# Fitting an antibody Fv to SH3 domain-binding glutamic acid-rich-like protein 3

A helical surface that mixes glutamates with aromatic and aliphatic side chains poses a double problem: a binder must cover greasy groups without stranding charged ones away from water. This site, on SH3 domain-binding glutamic acid-rich-like protein 3 from Neopterygii, was such a surface. All structures and binding outcomes here were computed, not measured.

Target: MALTIYYSSVSGSREVKQQQTEIFQYLDSMKMKYKALDIAVSNDIKQEMRQKTGNPTAMPPQIFNGEVYCGDYAIFFQALEDRKADEFFKASSSKSSTAFC

Starting Fv: VH: QVQLVQSGGEVKKPGASVKVSCKASGYILSLRAVSWVRQAPGQGLEWMGWIDTLENAQKYAQKVQGRVSMTIDTHTSTANMELRSLRSDDTAVYYCAKLSRYRSDSGYFYHIDVWGQGTTVTVSS VL: DVVMTQSPLSLPVTLGQPASISCRSSQSLLHSDGENLLSWFQQRPGQSPRRLIYKASERASGVPDRFSGSGSGTDFTLKISRVEAEDVGVYYCMQYVQSPYTFGGGTKVEIK

Numbering is sequential along each chain. In the starting model, VH CDR-H1 lay against target Glu15, Glu22 and a hydrophobic patch of Tyr73, Phe76, Phe77 and Leu80. CDR-H2 shared that patch, CDR-H3 reached target Gln78 and Glu81, and the VH framework met target Arg14 and Glu15. Each design was made from, and compared with, the best so far, called the incumbent.

## 1. VL Asp33→Ala

Asp33, in CDR-L1, had no steady target contact. When alanine was introduced, predicted binding held steady. Alanine made no contact either, and although VH Ile28 lost its packing on target Gln25, the acidic group appeared dispensable.

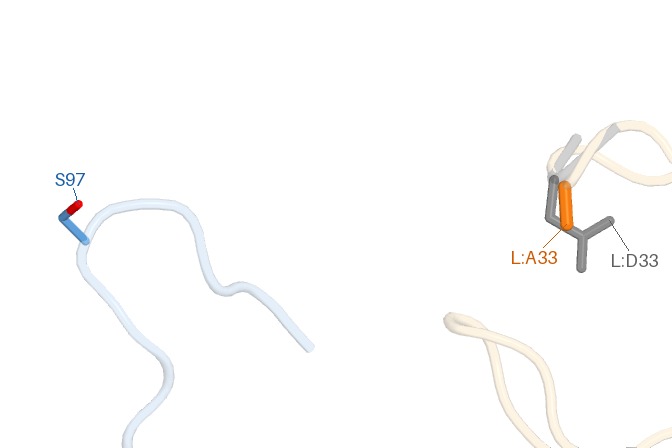
VL Asp33→Ala near target Ser97, with the old side chain gray, the new one orange and the target blue. Only one of the repeated predictions is pictured each time, with dashes for its possible hydrogen bonds; the discussion ignores those that don't recur across predictions.

## 2. VH Tyr108→Arg

Tyr108, in CDR-H3, grazed target Gln78. The substitution left predicted binding essentially as it was. Arginine found no steady partner, while VH Leu54 gained packing on target Ala74. The ring had probably contributed little.

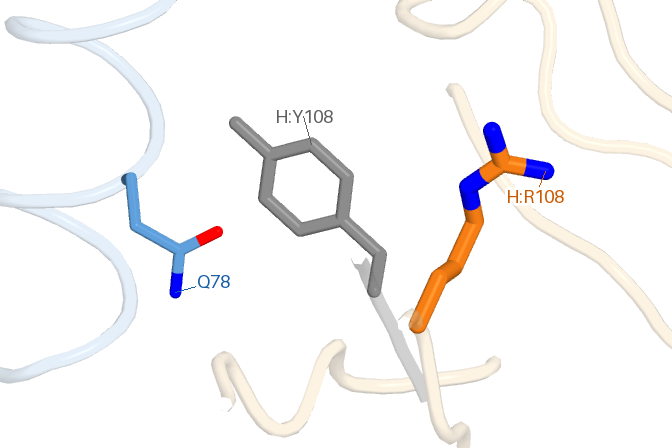
VH Tyr108→Arg beside target Gln78.

## 3. VH Leu29→Tyr

Leu29, in CDR-H1, packed against target Glu22, Phe76, Phe77 and Leu80. Once it became tyrosine, the modelled interaction was preserved. The ring kept only Phe77 and Leu80, and VH Ile28 lost target Gln25. Its broad face may have compensated, but the incumbent stayed.

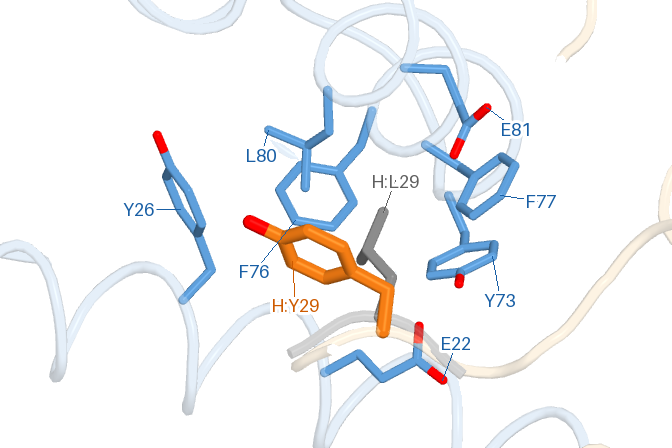
VH Leu29→Tyr among target Glu22, Phe76, Phe77, Leu80 and their neighbors.

## 4. VH Leu54→Tyr

Leu54, in CDR-H2, rested on target Tyr73 and Phe77. Of the two designs, the incumbent was the better predicted binder. The variant could not be placed reliably on the target; perhaps a long, rigid ring fitted poorly where leucine had nestled.

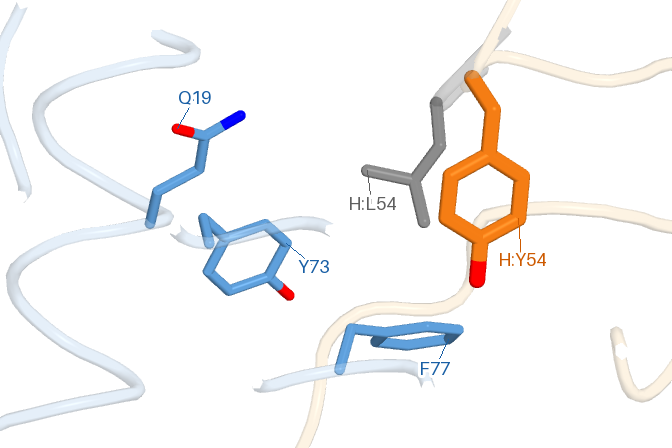
VH Leu54→Tyr overlaid on the earlier pose, with target Gln19, Tyr73 and Phe77.

## 5. VH Arg101→Lys

Arg101, in CDR-H3, formed backbone and side-chain hydrogen bonds to target Gln78. With lysine in its place, predicted binding was little changed. The backbone bond survived and packing replaced the other, suggesting that the guanidinium group was not essential.

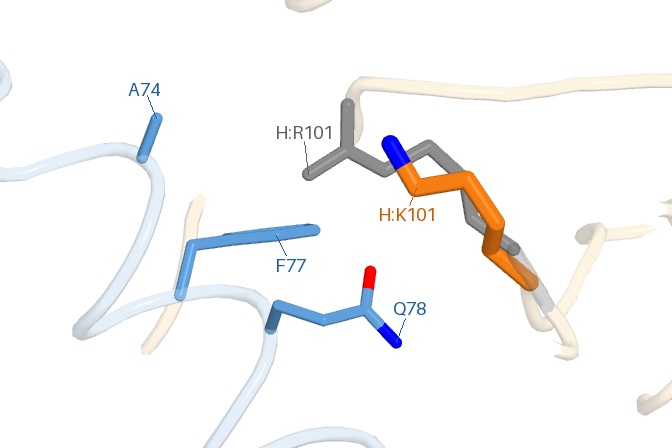
VH Arg101→Lys with target Ala74, Phe77 and Gln78.

## 6. VH Glu55→Arg

Glu55, in CDR-H2, had no lasting contact with the target. Reversing its charge left computed binding about the same. Arginine also went unpartnered, so positive charge alone seemed of little use, even against a glutamate-rich site.

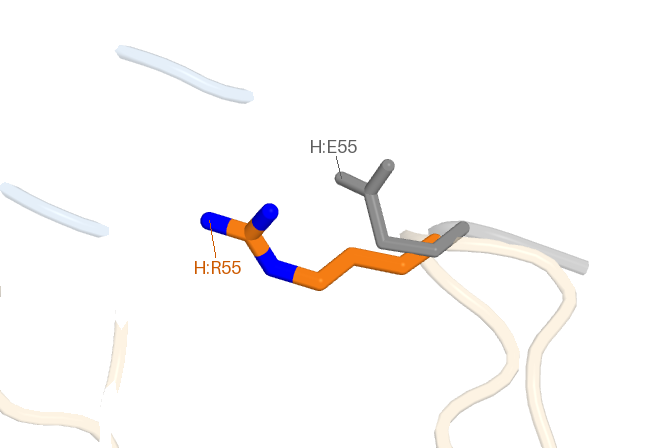
VH Glu55→Arg, with no target residue close enough to draw.

## 7. VL Glu35→Leu

Glu35, in CDR-L1, did not steadily engage the target. After the substitution, the predicted interaction remained much like the incumbent's. Leucine likewise made no steady contact, and presumably had nothing to bury its hydrophobic surface against.

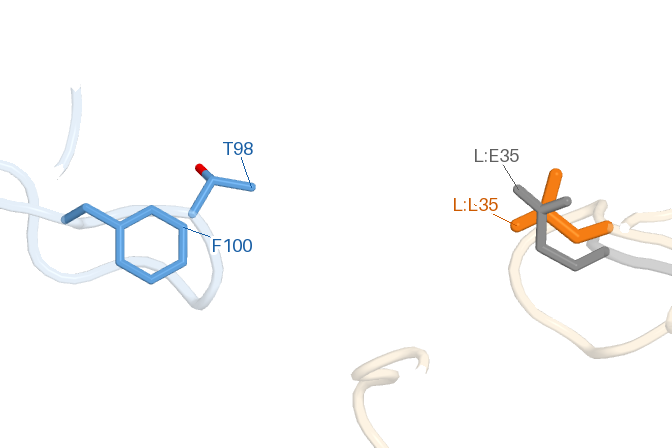
VL Glu35→Leu near target Thr98 and Phe100.

## 8. VH Arg32→Asn

Arg32, in CDR-H1, formed salt bridges with target Glu15 and Glu22, hydrogen-bonded to Tyr73, and packed on Tyr73 and Phe77. Between incumbent and variant, the prediction favored the incumbent by far. No dependable pose emerged. Short, neutral asparagine probably could neither span nor balance the two carboxylates.

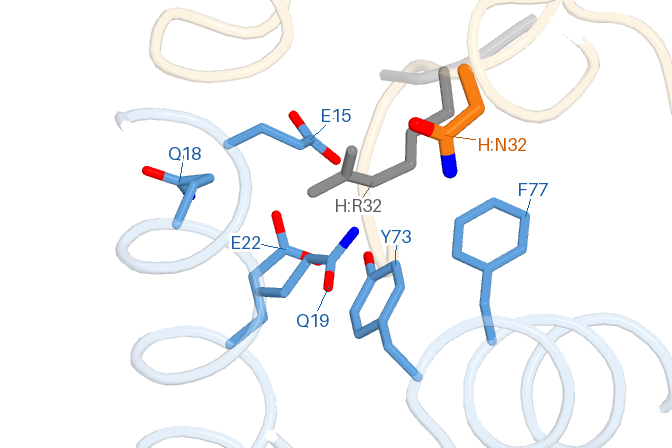
VH Arg32→Asn overlaid on the earlier pose, with target Glu15, Glu22, Tyr73, Phe77 and neighbors.

## 9. VH Arg32→Tyr

The same arginine, which linked two target glutamates to two aromatic rings, was exchanged for tyrosine. Predicted binding declined sharply, and the complex was too uncertain to interpret. Tyrosine offered bulk and a hydroxyl, but these apparently could not replace a positive charge.

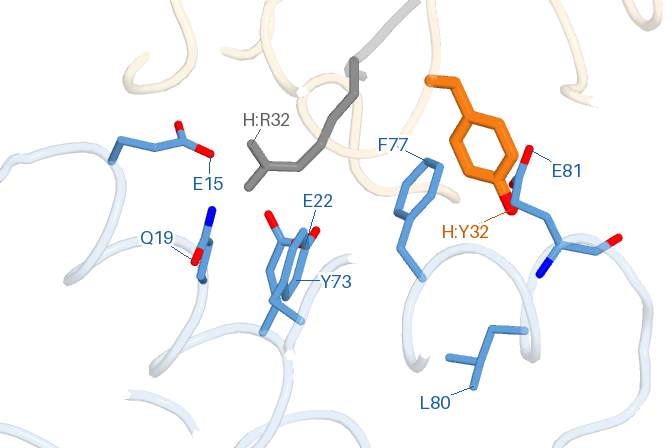
VH Arg32→Tyr overlaid on the earlier pose, with target Glu15, Glu22, Tyr73, Phe77 and neighbors.

## 10. VH Val34→Ala

Val34, in CDR-H1, made no steady target contact. Trimming it to alanine boosted predicted binding, and the variant became the incumbent. Alanine made none either, so contacts did not explain the gain. A smaller side chain may have let the loop settle differently.

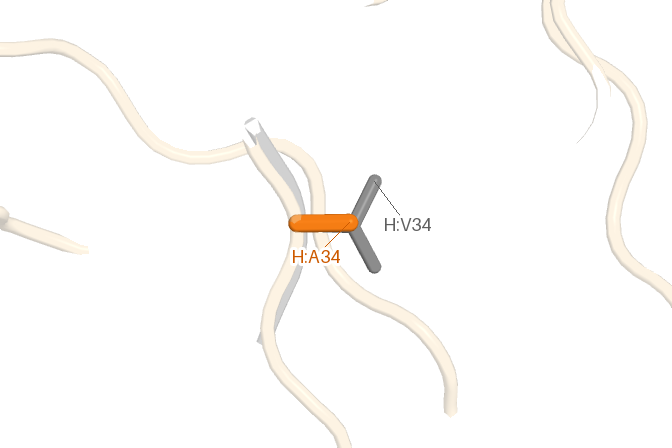
VH Val34→Ala, with no target residue close enough to draw.

## 11. VH Ser30→Gly

In the new incumbent, Ser30 of CDR-H1 hydrogen-bonded to target Glu22 through its backbone. Once glycine was installed, the modelled interaction was severely undermined, with no reliable pose. Glycine can form the same bond, but its flexibility may have loosened the loop that presented it.

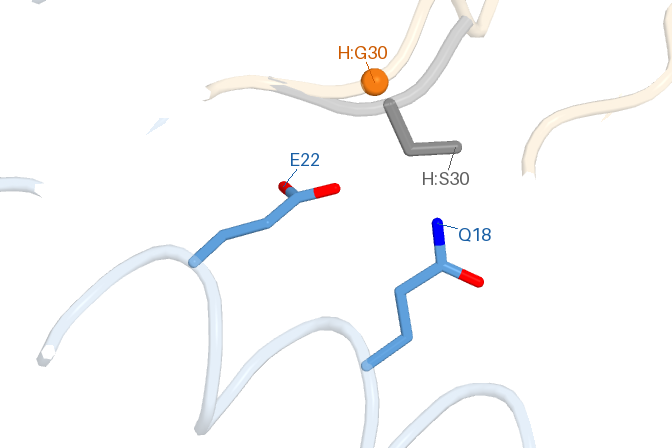
VH Ser30→Gly with target Gln18 and Glu22.

## 12. VH Ser30→Trp

Tryptophan next replaced the serine whose backbone held target Glu22. Of the two, the incumbent was expected to bind better. Tryptophan packed on target Glu22 and Tyr26, but the hydrogen bond vanished. VH Ile28, Leu29 and His75 also lost packing on target Gln25, Glu22 and Arg14, respectively, as though the indole had pushed the binder aside.

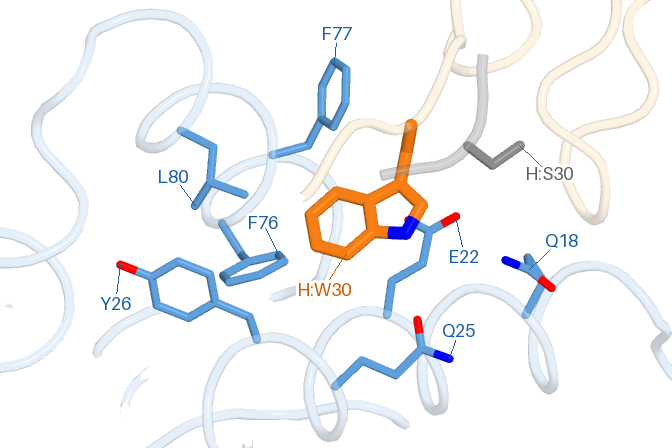
VH Ser30→Trp with target Glu22, Gln25, Tyr26 and neighbors.

## 13. VH Tyr102→Asn

Tyr102, in CDR-H3, lacked a steady target partner. When asparagine was introduced, predicted binding stayed about level. It merely brushed target Gln78 and Asp82, probably too lightly to matter.

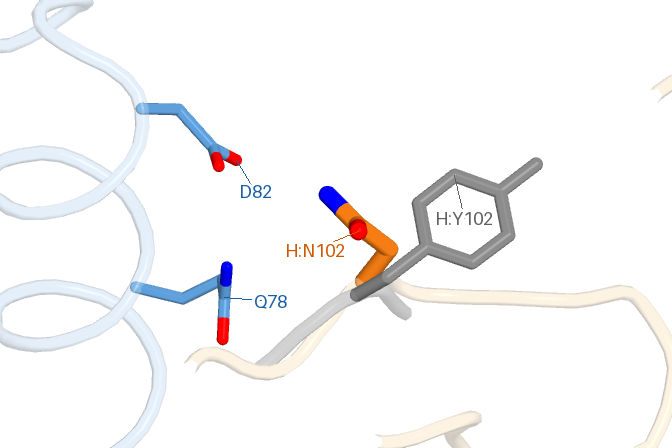
VH Tyr102→Asn with target Gln78 and Asp82.

## 14. VH Ser30→Asn

Ser30, with its backbone bond to target Glu22, was now replaced by asparagine. This raised predicted binding, and the variant, retaining VH Ala34, became the incumbent. Asparagine kept the bond and added packing on Glu22, while VH Tyr27 gained a hydrogen bond to target Glu81. A modest polar side chain seemed to add contact without glycine's looseness or tryptophan's bulk.

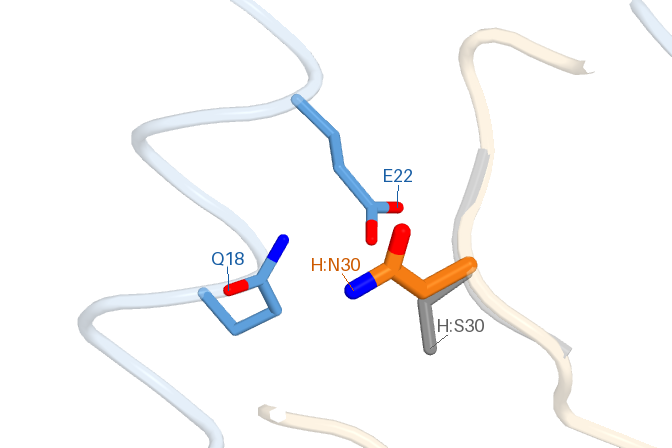
VH Ser30→Asn with target Gln18 and Glu22.

## 15. VH Arg32→Phe

Arg32 still bridged target Glu15 and Glu22 and lay against Tyr73 and Phe77. Once it became phenylalanine, the predicted interaction was greatly weakened, and no trustworthy pose remained. A ring might suit the aromatic neighbors but, like asparagine and tyrosine, would leave the glutamates without this countercharge.

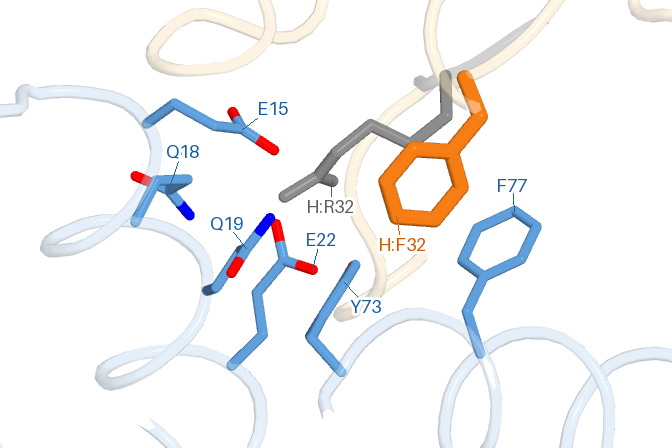
VH Arg32→Phe overlaid on the earlier pose, with target Glu15, Glu22, Tyr73, Phe77 and neighbors.

## 16. VH Leu29→Met

Leu29 still packed on target Glu22, Phe76, Phe77 and Leu80. Against the methionine variant, the incumbent was much the better predicted binder. Methionine kept all those partners and added target Tyr73, although VH Tyr27 lost its bond to target Glu81. Possibly a flexible chain braced the loop less well than leucine or tyrosine, though tyrosine was tried in an earlier background.

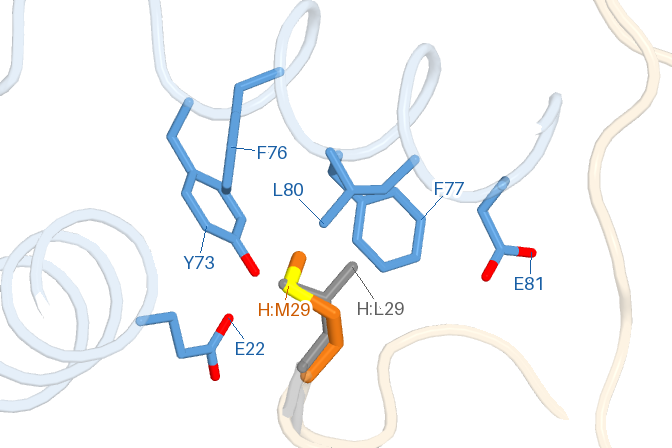
VH Leu29→Met among target Glu22, Tyr73, Phe76, Phe77, Leu80 and Glu81.

## 17. VH Leu99→Phe

Leu99, in CDR-H3, lightly touched target Glu81. When phenylalanine was introduced, computed binding fell steeply. The ring made no steady target contact, and VH Asn30 gained packing on target Gln18. These small shifts did not account for the loss; the ring may have disturbed the base of the loop.

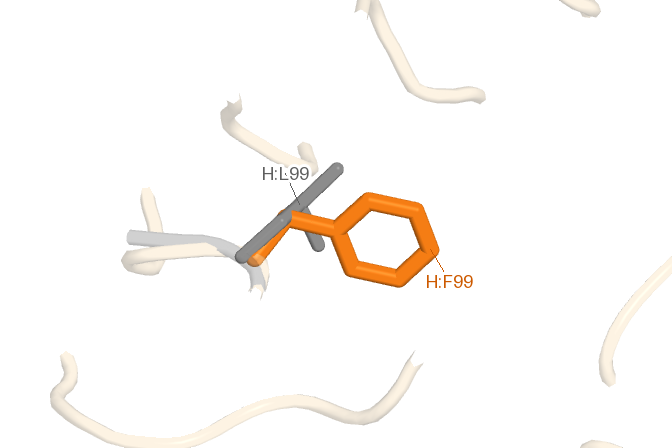
VH Leu99→Phe, with no target residue close enough to draw.

## 18. VH Ser100→Arg

Ser100, in CDR-H3, only skimmed target Glu81. Arginine improved predicted binding, and the variant became the incumbent. It hydrogen-bonded to the backbone of Glu81, while VH His75 gained a hydrogen bond to target Arg14. No new salt bridge appeared, so arginine's reach and donor groups were the likelier assets.

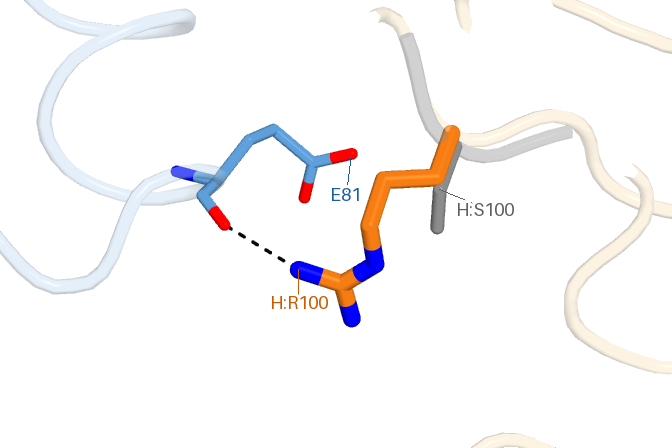
VH Ser100→Arg with target Glu81.

## What the target favored

The best design combined VH Ser30→Asn/Val34→Ala/Ser100→Arg. It was predicted to bind far better than the starting Fv, although its modelled interface was only moderately certain.

Final Fv: VH: QVQLVQSGGEVKKPGASVKVSCKASGYILNLRAASWVRQAPGQGLEWMGWIDTLENAQKYAQKVQGRVSMTIDTHTSTANMELRSLRSDDTAVYYCAKLRRYRSDSGYFYHIDVWGQGTTVTVSS VL: DVVMTQSPLSLPVTLGQPASISCRSSQSLLHSDGENLLSWFQQRPGQSPRRLIYKASERASGVPDRFSGSGSGTDFTLKISRVEAEDVGVYYCMQYVQSPYTFGGGTKVEIK

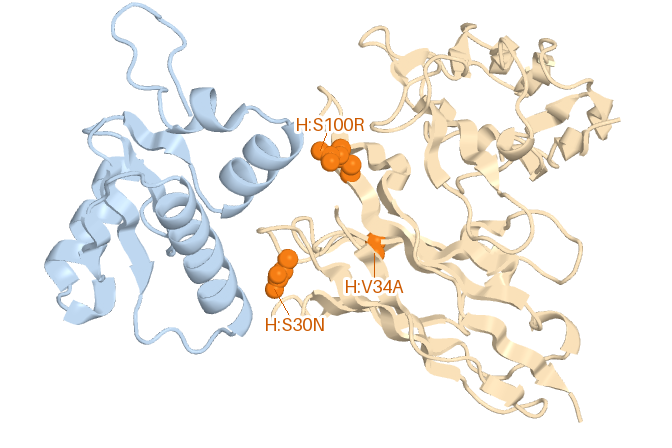
The final complex, with the target pale blue, the binder pale orange and the substituted side chains as orange spheres.

The predictions favored an interface carried by VH and centered on CDR-H1. Position 32 needed arginine's combination of charge and length to pair with target Glu15 and Glu22 while lying against Tyr73 and Phe77. Leucines at VH 29 and 54 suited the hydrophobic patch, with tyrosine tolerated only at 29. VH 30 favored a modest polar residue that kept the backbone bond to target Glu22, and VH 34 favored alanine over valine.

At the polar edge, VH Tyr27, Lys98 and Arg100 converged on target Glu81, and either arginine or lysine at VH 101 served target Gln78. In the VH framework, Thr74 and His75 held target Glu15 and Arg14.

The predictions argued against neutral replacements for VH Arg32, and against glycine or tryptophan at VH 30, methionine at 29, tyrosine at 54 and phenylalanine at 99. Changing the charge of side chains that never steadily reached the target brought no predicted benefit.